User: The target is a TrfB transcriptional repressor domain-containing protein from Pseudomonas aeruginosa, and the binder is an antibody Fv.

Target sequence, possibly a single domain: MTEEQFSALAELMRLRGGPGQDAARLVLVNGLKPTEAARQTGITPQAVNKTLSSCRRGIELAKRVFT

Starting binder: VH: QVQLVQSGAEVKKPGASVKVSCKASGYTFTSYGIHWVRQAPGQGLEWMGTIFPLIDRPNYAQKFQGRVSMTRDTSTSTVYMELSSLRYEDTAVYYCARENVIDSTSSGDYSIVYLDYWGQGTLVTVSS VL: QSVLTQPASVSGSPGQSITISCTGTSSDLRGFGYISWYQQHPGKAPKLMIYEVSKRPSGVSSRFSGSKSGNTASLTISGLQAEDEADYYCFSQINNTSVVFGGGTKLTVL

The predicted pose of the binder on its target:
């Protein structure tokens, strides 16, 4: 996804910044693997995957709004 | 060809700061982390920290927390390490080194890293 | 302070094989990480010799090999030559943010 799309998603989900949000951006915008994003942001892969699951759920719910 | 070229030797007094540069070439600067590693005379290699140029984020070794600052300039493909409140014990050769990462599909839970290219080293001497 | 322990020195004669050990002092094998090995001649920057326990980068002699058993990694140099006289460091990732070098091993070729 683009940087603009990620910013919109983060706003929709009320993400408040921090290393979890940075890791999700690295994966969704920059195409890094979750373990690489965890490495660069200094958090666990489990924390990255938790934020990614929330982001994917947010995307899924947003798609349902437009069906 | 990958190169890491460091700034020249420095002589500093106790209590001063030093800033060492490491200019990268021959690869995509933002795709790789850069480590700083020092070596006091007659001693082993000591890891100081890592910076990730893509997000401008450093991880510092606990020993140096509060005295070290690592930054980067993407327009010049250069990383910097600044060490403040210098002591005689900080006399060392300071190296930058590029982090390479093994594909995470083989590691499972963590990235596997190693240091594939090294700068030539920068001697910092702290003397009165 | 090092979580990776190496002998301070090893020696061998030209043509012999020698092994340098690197023992992890932290928990189990999975916490040890994937070891890399670096050679450093006096006045020179370290050079990567082995990564991912046993892999050689391009340009490194096949006389250098690596292995791991339990919490101990080994660098083996066969057909020892005078130019192999150097310091050798093992390296591992401890956790998600931190890495460490072994204390180093001086190899003397007699």
């Amino acid at each position: 996804m683009t940087e603009e799309q990620f910013s919109a998603l983060a706003e929709l989900m009320r993400l408040r910044g921090g290393p979890g949000q940075d890791a999700a951006r690295l994966v969704l915008v920059n195409g890094l693997k979750p373990t690489e994003a965890a490495r660069q942001t200094g958090i666990t892969p489990q924390a990255v995957n938790k934020t990614l699951s929330s982001c994917r759920r947010g995307i899924e719910l947003a798609k349902r709004v437009f069906t | 060809q990958v190169q890491l070229v460091q700034s020249g030797a420095e002589v500093k007094k106790p209590g001063a700061s030093v800033k060492v540069s490491c200019k990268a070439s021959g690869y995509t600067f933002t795709s790789y982390g850069i480590h700083w590693v020092r070596q006091a005379p007659g001693q082993g290699l000591e890891w100081m920290g890592t910076i990730f140029p893509l997000i401008d984020r450093p991880n510092y070794a606990q020993k140096f927390q509060g005295r070290v600052s690592m930054t980067r300039d993407t327009s010049t493909s250069t990383v910097y390490m600044e060490l403040s409140s210098l002591r005689y014990e900080d006399t060392a050769v300071y190296y930058c080194a590029r982090e390479n990462v093994i594909d995470s599909t083989s590691s499972g839970d963590y990235s596997i890293v190693y240091l594939d290219y090294w700068g030539q080293g920068t001697l910092v001497t702290v003397s009165s | 302070q090092s979580v990776l322990t190496q002998p301070a020195s090893v020696s061998g004669s030209p043509g012999q094989s020698i092994t340098i050990s690197c023992t992890g002092t932290s928990s189990d094998l999975r916490g040890f990480g994937y070891i890399s090995w670096y050679q450093q001649h006096p006045g020179k920057a370290p050079k990567l010799m082995i990564y991912e326990v046993s892999k050689r980068p391009s340009g490194v002699s096949s006389r250098f090999s690596g292995s791991k058993s339990g919490n101990t990694a080994s660098l083996t140099i066969s057909g020892l030559q005078a130019e192999d006289e150097a310091d050798y460091y093992c390296f591992s990732q401890i956790n998600n943010t931190s890495v460490v070098f072994g204390g180093g091993t001086k190899l003397t070729v007699l």

Where does the antibody sit?

Model: On a mostly helical surface that includes Leu26, Asn30 and much of the stretch from Lys33 to Ile43. Every structure and binding outcome here comes from computer models of the complex, not from measurement. Antibody residues are numbered sequentially along each chain and marked heavy or light; unmarked residues are the target's. Each step is compared with the parent, the best design so far.

User: The first step is heavy Phe52→Tyr/heavy Tyr110→Asp. What does it do?

Model: Heavy Phe52, in CDR-H2, rests against Arg39 and Gln40, while heavy Tyr110, in CDR-H3, only grazes Thr35 and Pro45. The pair is predicted to weaken binding and is dropped. The variant has no reliable pose, so either the added hydroxyl or the new charge could be responsible.

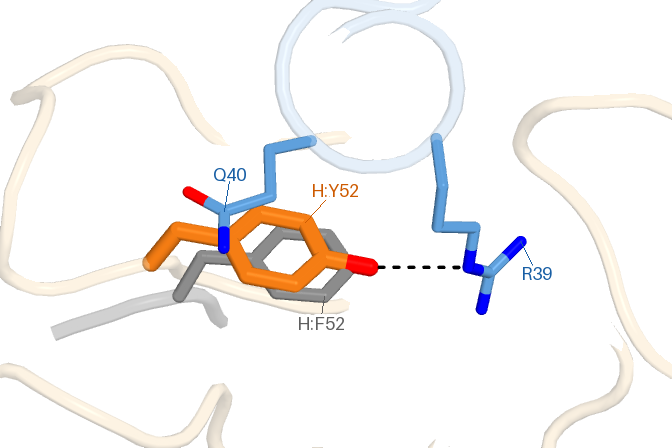
Heavy Phe52→Tyr beside Arg39 and Gln40, with the old side chain gray, the new one orange and target residues blue. The close-ups each come from a single predicted structure, whose polar contacts are dashed; some don't hold up in repeat predictions, and the text doesn't count them.

User: What about light Thr97→Tyr?

Model: This CDR-L3 threonine lies against Gly42. The swap is predicted to be neutral, so the parent stays. Tyrosine keeps that contact, and heavy Glu99 and heavy Val101 gain packing, but light Asn96 loses its hydrogen bond to the Ile43 backbone. Gains and losses may cancel.

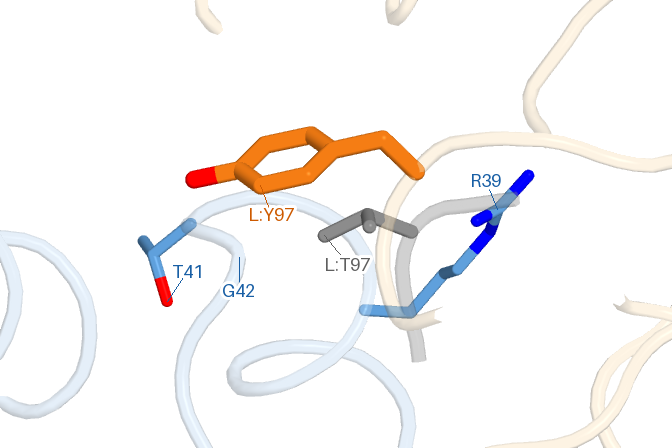
Light Thr97→Tyr with Arg39, Thr41 and Gly42.

User: And heavy Ile55→Thr?

Model: The isoleucine, in CDR-H2, touches Leu26, Gln40 and Thr41. Binding is predicted to stay about the same, and the swap is not kept. The smaller threonine reaches only Leu26, suggesting that the other contacts add little.

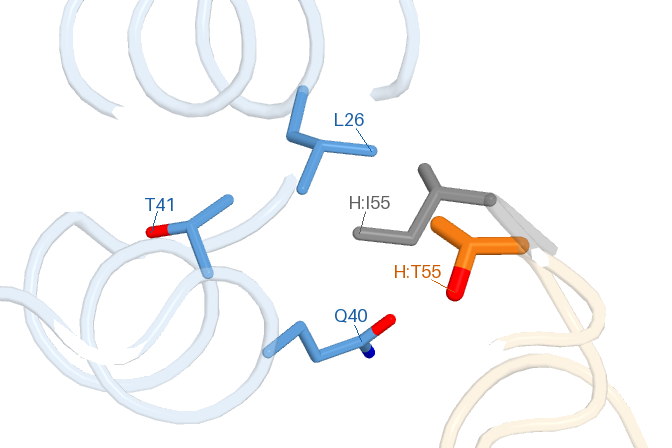
Heavy Ile55→Thr with Leu26, Gln40 and Thr41.

User: Suppose the swaps are heavy Leu54→Arg/heavy Ile55→Thr/light Thr97→Tyr.

Model: Heavy Leu54 sits against Leu26 and Asn30, and the other two have the contacts just described. Together the swaps are predicted to strengthen binding, giving a new parent.

Heavy Arg54 keeps both partners, plausibly because its long stem can pack like leucine while its tip stays in water. Heavy Thr55 holds Leu26. Light Tyr97 lies against Arg39 and Gly42 and hydrogen-bonds to the Ile43 backbone, as light Asn96 loses its backbone bonds to Arg39 and Ile43. Heavy Ser111 gains a hydrogen bond to Glu36, though heavy Glu99 now sits near that like charge. Arginine is never tested alone, so the gain belongs to the combination.

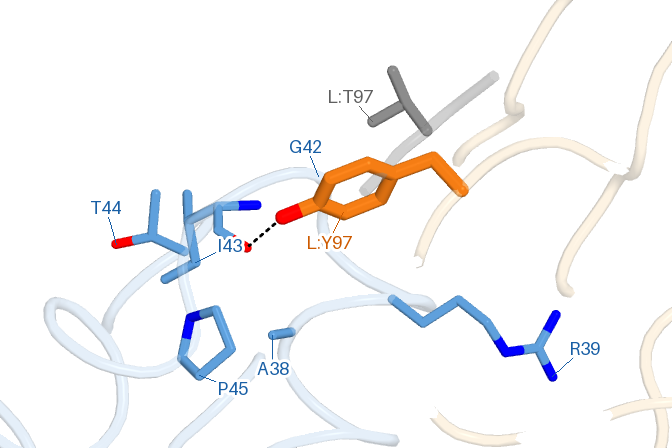
Light Thr97→Tyr with Ala38, Arg39, Gly42, Ile43, Thr44 and Pro45.

User: How does heavy Asp116→Ala fare?

Model: This aspartate, at the base of CDR-H3, has no lasting contact with the target. Replacing it is predicted to be beneficial, and the alanine is carried forward. It makes no steady contact either, so the interface offers no explanation; an effect on loop shape is one possibility.

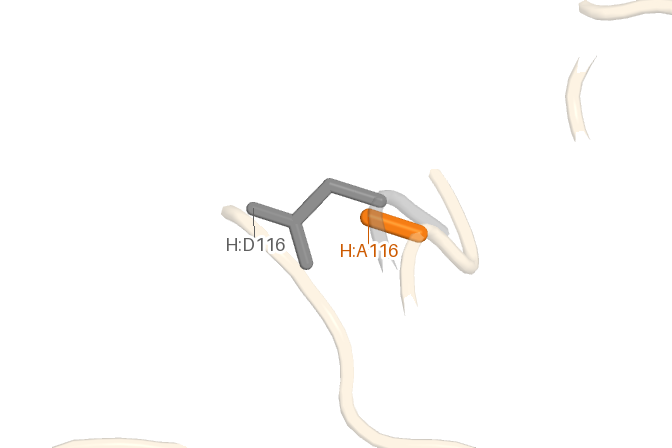
Heavy Asp116→Ala, with no target residue close enough to draw.

User: Next is heavy Thr55→Ile/heavy Glu99→Ser/light Tyr97→Glu.

Model: In the parent, heavy Thr55 touches Asp22 and Leu26. Heavy Glu99 forms a salt bridge with Arg39 near Glu36, and light Tyr97 covers Arg39, Gly42 and Ile43, bonding to the last one's backbone. This set is predicted to diminish binding sharply and is discarded. No dependable pose emerges. Removing both a salt bridge and a ring from around Arg39 is a plausible cause, but the swaps cannot be separated.

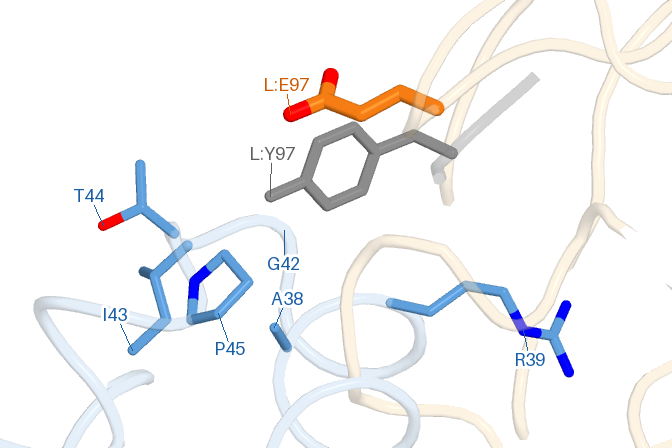
Light Tyr97→Glu, laid onto the parent's pose, with Ala38, Arg39, Gly42, Ile43, Thr44 and Pro45.

User: What happens with heavy Phe52→His alone?

Model: The phenylalanine still lies against Arg39 and Gln40. Histidine is predicted to be strongly deleterious, so phenylalanine stays. The pose becomes uncertain, leaving no contacts to interpret. A smaller, more polar ring may be a poor match for the stems of those side chains.

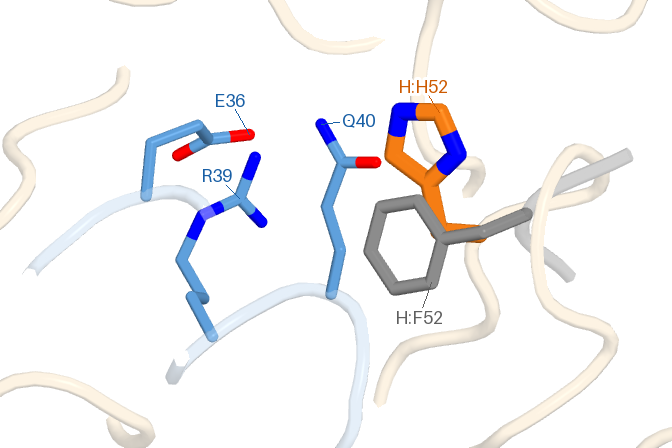
Heavy Phe52→His with Glu36, Arg39 and Gln40.

User: And heavy Phe52→Leu/heavy Arg57→Ser/light Asn96→Asp?

Model: Besides the phenylalanine, this replaces heavy Arg57, which touches Pro19 and Thr41 and forms a salt bridge with Asp22. Light Asn96 meets Arg39 and hydrogen-bonds to the Thr35 backbone. The trio is predicted to weaken binding greatly and is set aside. The model finds no trustworthy placement. Losing the ring and the charge pair could both matter, though neither is isolated.

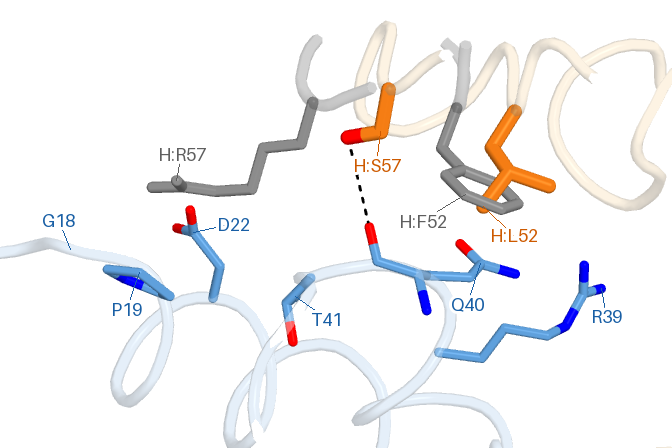
Heavy Arg57→Ser/heavy Phe52→Leu with Gly18, Pro19, Asp22, Arg39, Gln40 and Thr41.

User: What of heavy Phe52→Pro/heavy Asn59→Ile?

Model: Heavy Phe52 contacts Arg39 and Gln40, and nearby heavy Asn59 hydrogen-bonds to the Arg39 backbone. The change is predicted to be highly deleterious, and the parent stands. Again the pose is unresolved. Proline may distort CDR-H2, and isoleucine's side chain cannot hydrogen-bond, but this is also another variant lacking the phenylalanine.

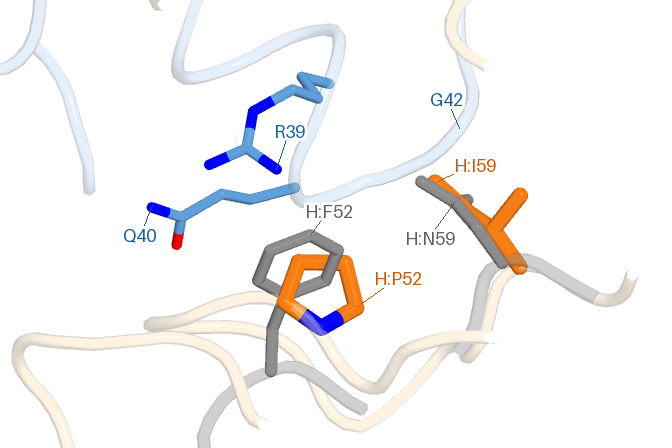
Heavy Asn59→Ile/heavy Phe52→Pro, laid onto the parent's pose, with Arg39, Gln40 and Gly42.

User: How about heavy Asp103→Gln/light Gln93→Asn?

Model: Heavy Asp103, in CDR-H3, makes a salt bridge with Lys33, while light Gln93 just brushes Arg39. These swaps are predicted to boost binding, and both enter the parent. Heavy Gln103 rests against Lys33, light Asn93 has no steady contact, and heavy Asn59 loses its backbone bond. The contacts do not explain the gain or show which swap supplies it, but the Lys33 salt bridge appears dispensable, as exposed ones often are.

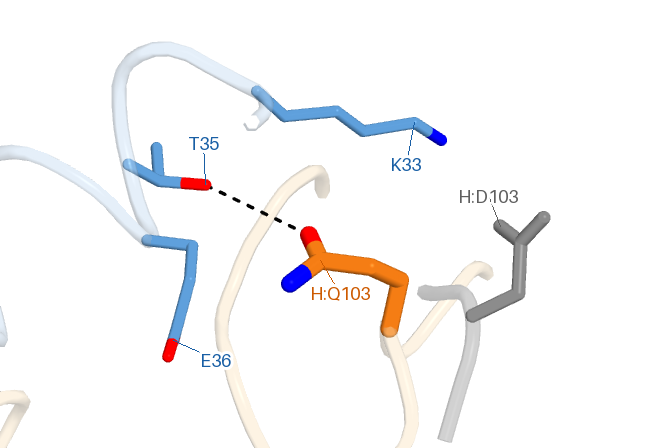
Heavy Asp103→Gln with Lys33, Thr35 and Glu36.

User: Now take heavy Arg54→Ser/heavy Val101→Lys/light Tyr97→Thr.

Model: Heavy Arg54 lies on Leu26 and Asn30, and heavy Val101 skims Glu36 and Arg39. Light Tyr97 covers Arg39 and Gly42 and bonds to the Ile43 backbone. Binding is predicted to weaken severely, so none is kept.

Heavy Ser54 hydrogen-bonds to Gln40 instead, heavy Lys101 forms a salt bridge with Glu36, and light Thr97 retains only Arg39. Heavy Thr55 leaves Asp22 and heavy Gln103 leaves Lys33. The new polar bonds apparently cannot repay the lost packing.

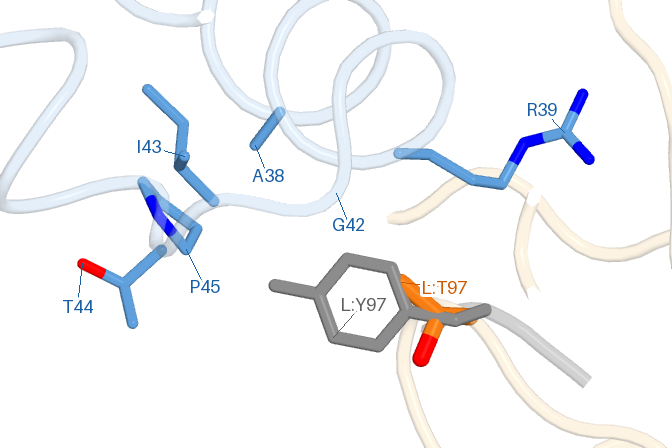
Light Tyr97→Thr with Ala38, Arg39, Gly42, Ile43, Thr44 and Pro45.

User: What does heavy Arg57→Leu/heavy Val101→Asp do?

Model: The arginine reaches Pro19, Asp22 and Thr41; the valine is only marginally in touch with Glu36 and Arg39. The pair is predicted to diminish binding and is dropped. Heavy Leu57 keeps just Thr41, and heavy Asp101 finds no stable partner. Heavy Ile102 picks up Glu36, but heavy Thr55 and heavy Gln103 lose Asp22 and Lys33, respectively. The missing Asp22 salt bridge, or an extra acid near Glu36, could account for the loss.

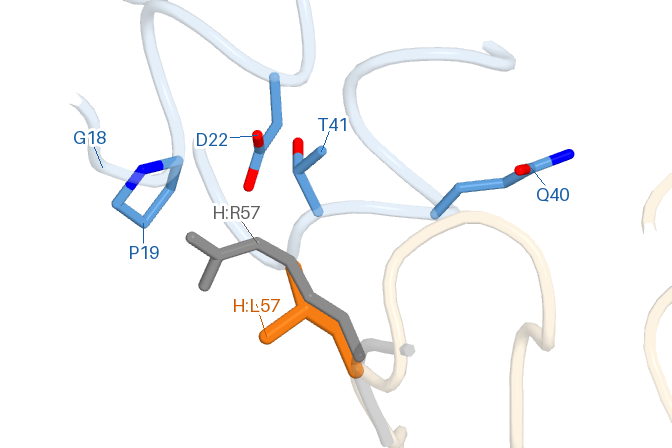
Heavy Arg57→Leu with Gly18, Pro19, Asp22, Gln40 and Thr41.

User: And heavy Thr55→Trp?

Model: Threonine sits against Asp22 and Leu26. Tryptophan is predicted to weaken binding substantially, so it is not adopted. It keeps both contacts and adds Gln40, but neighboring heavy Arg54 comes off Asn30. The large ring probably crowds the loop out of its preferred fit.

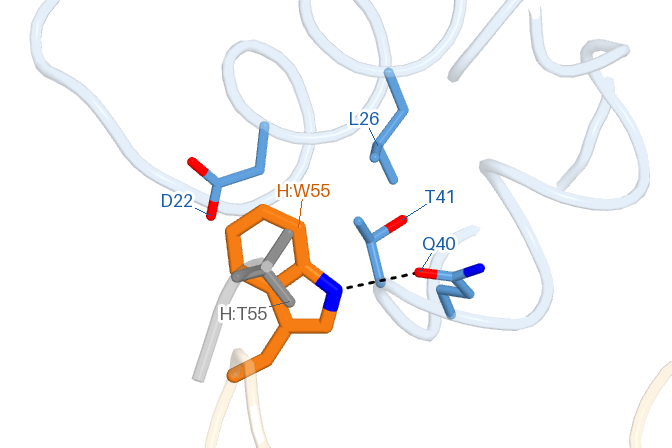
Heavy Thr55→Trp with Asp22, Leu26, Gln40 and Thr41.

User: What is expected for heavy Arg54→Phe/heavy Val113→Tyr?

Model: Heavy Arg54 contacts Leu26 and Asn30, and heavy Val113, in CDR-H3, contacts Arg39. The combination is predicted to be strongly deleterious, leaving the parent in place.

Heavy Phe54 trades Asn30 for Asp22 and Arg25 while keeping Leu26, and heavy Tyr113 stays on Arg39. CDR-H3 gains contact with Glu36, but heavy Thr55 loses Leu26 and heavy Arg57 loses Pro19 and its salt bridge. One or both rings seem to shift CDR-H2.

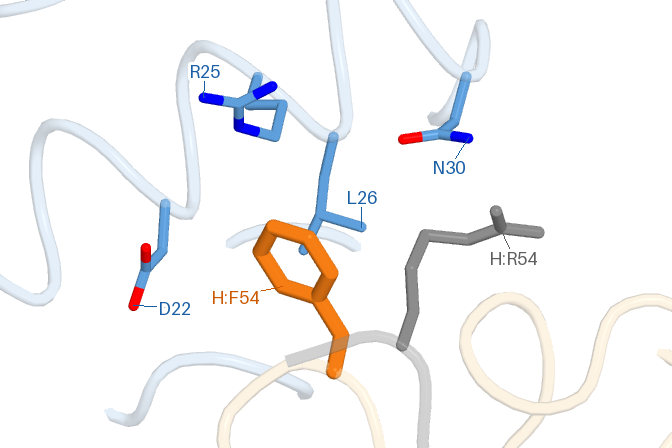
Heavy Arg54→Phe with Asp22, Arg25, Leu26 and Asn30.

User: Consider heavy Ser111→Trp.

Model: This CDR-H3 serine hydrogen-bonds to Glu36. The swap is predicted to diminish binding greatly and is discarded. Tryptophan leans on Arg39 and gives up the hydrogen bond, suggesting that the spot suits a small polar group better than a bulky one.

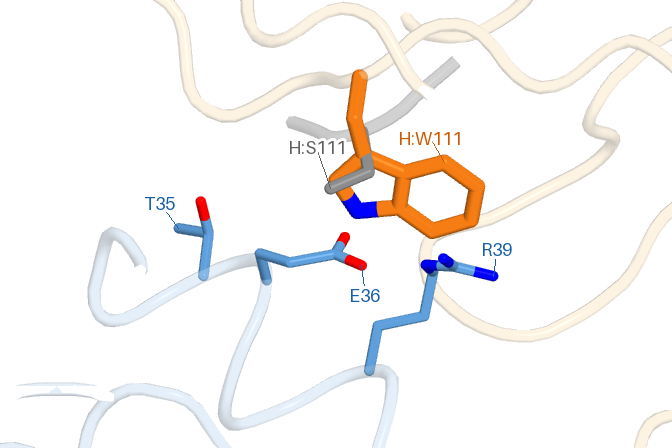
Heavy Ser111→Trp with Thr35, Glu36 and Arg39.

User: What about heavy Arg54→Leu/heavy Thr55→Ile/light Tyr97→Thr?

Model: These restore the starting residues. At present the heavy pair spans Asp22, Leu26 and Asn30, and the tyrosine engages Arg39, Gly42 and the Ile43 backbone. Reverting is predicted to weaken binding by a wide margin, so the parent holds.

Heavy Leu54 and heavy Ile55 recover their original contacts, without Asp22. Light Thr97 scarcely reaches Arg39 and Gly42 and lacks the backbone bond, though light Asn96 now meets Arg39. This supports the three parent residues as a set, with the tyrosine's coverage a likely contributor.

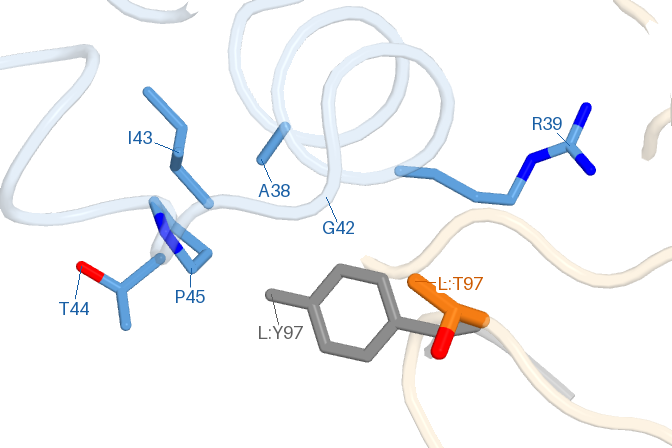
Light Tyr97→Thr with Ala38, Arg39, Gly42, Ile43, Thr44 and Pro45.

User: And heavy Thr55→Ile/heavy Gln103→Tyr?

Model: The threonine touches Asp22 and Leu26, and the glutamine touches Lys33. This pair is predicted to be deleterious and is not kept. Heavy Ile55 contacts Leu26, Gln40 and Thr41, and heavy Tyr103 adds Glu36. Heavy Arg57 gives up Pro19 and the Asp22 salt bridge for a bond to the Thr41 backbone, which may be the cost. Isoleucine and threonine performed alike earlier, so any penalty from isoleucine would depend on its surroundings.

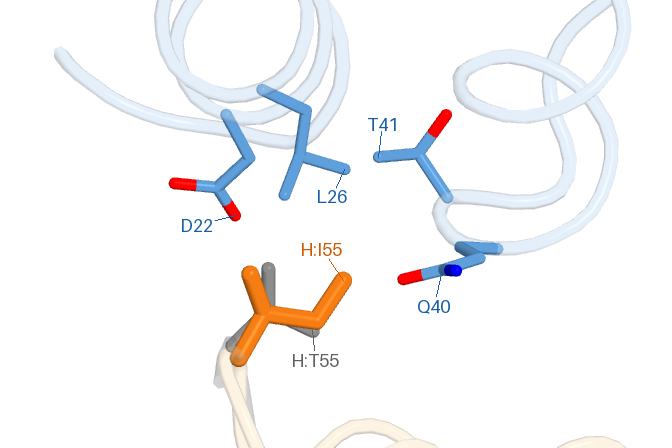
Heavy Thr55→Ile with Asp22, Leu26, Gln40 and Thr41.

User: How does heavy Val101→Gln/heavy Ser111→Leu turn out?

Model: The valine grazes Glu36 and Arg39, while the serine hydrogen-bonds to Glu36. The swaps are predicted to diminish binding steeply, and both are dropped. Heavy Gln101 takes over bonding to Glu36, heavy Leu111 presses against that residue, and heavy Thr55 moves from Asp22 to Gln40. As with tryptophan, a larger side chain in place of the serine may be the problem, though glutamine could share the blame.

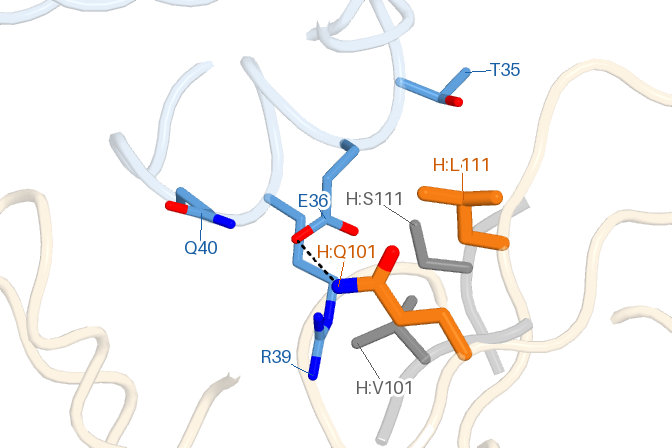
Heavy Ser111→Leu/heavy Val101→Gln with Thr35, Glu36, Arg39 and Gln40.

User: Which design is best overall?

Model: The one carrying heavy Leu54→Arg/heavy Ile55→Thr/heavy Asp103→Gln/heavy Asp116→Ala/light Gln93→Asn/light Thr97→Tyr. It is predicted to strengthen binding greatly over the start, and its interface is modeled with confidence.

Final binder: VH: QVQLVQSGAEVKKPGASVKVSCKASGYTFTSYGIHWVRQAPGQGLEWMGTIFPRTDRPNYAQKFQGRVSMTRDTSTSTVYMELSSLRYEDTAVYYCARENVIQSTSSGDYSIVYLAYWGQGTLVTVSS VL: QSVLTQPASVSGSPGQSITISCTGTSSDLRGFGYISWYQQHPGKAPKLMIYEVSKRPSGVSSRFSGSKSGNTASLTISGLQAEDEADYYCFSNINNYSVVFGGGTKLTVL

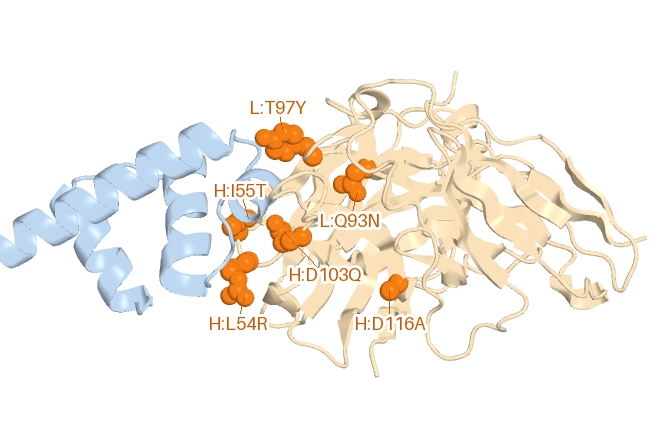
The whole final complex, with the target pale blue, the binder pale orange and side chains that differ from the start as orange spheres.

User: So what does this target want from a binder?

Model: The predictions favor surrounding Arg39 with the ring of heavy Phe52, the negative charge of heavy Glu99, the compact heavy Val113, and light Tyr97, which also bonds to the Ile43 backbone. Along Asp22, Leu26 and Asn30, they favor long heavy Arg54 beside small heavy Thr55, with heavy Arg57 supplying a positive charge for Asp22. Glu36 suits the small hydroxyl of heavy Ser111, Thr35 is met by the backbone of heavy Asp109, and neutral heavy Gln103 suffices at Lys33. Away from the interface, alanine is preferred to aspartate at heavy 116.

Many of these preferences come from combined swaps. The clearest things to avoid are histidine at heavy 52 and tryptophan at heavy 55 or heavy 111. More tentatively, the predictions disfavor any replacement of heavy Phe52, loss of the Asp22 salt bridge, and bulk that adds contacts while displacing its neighbors.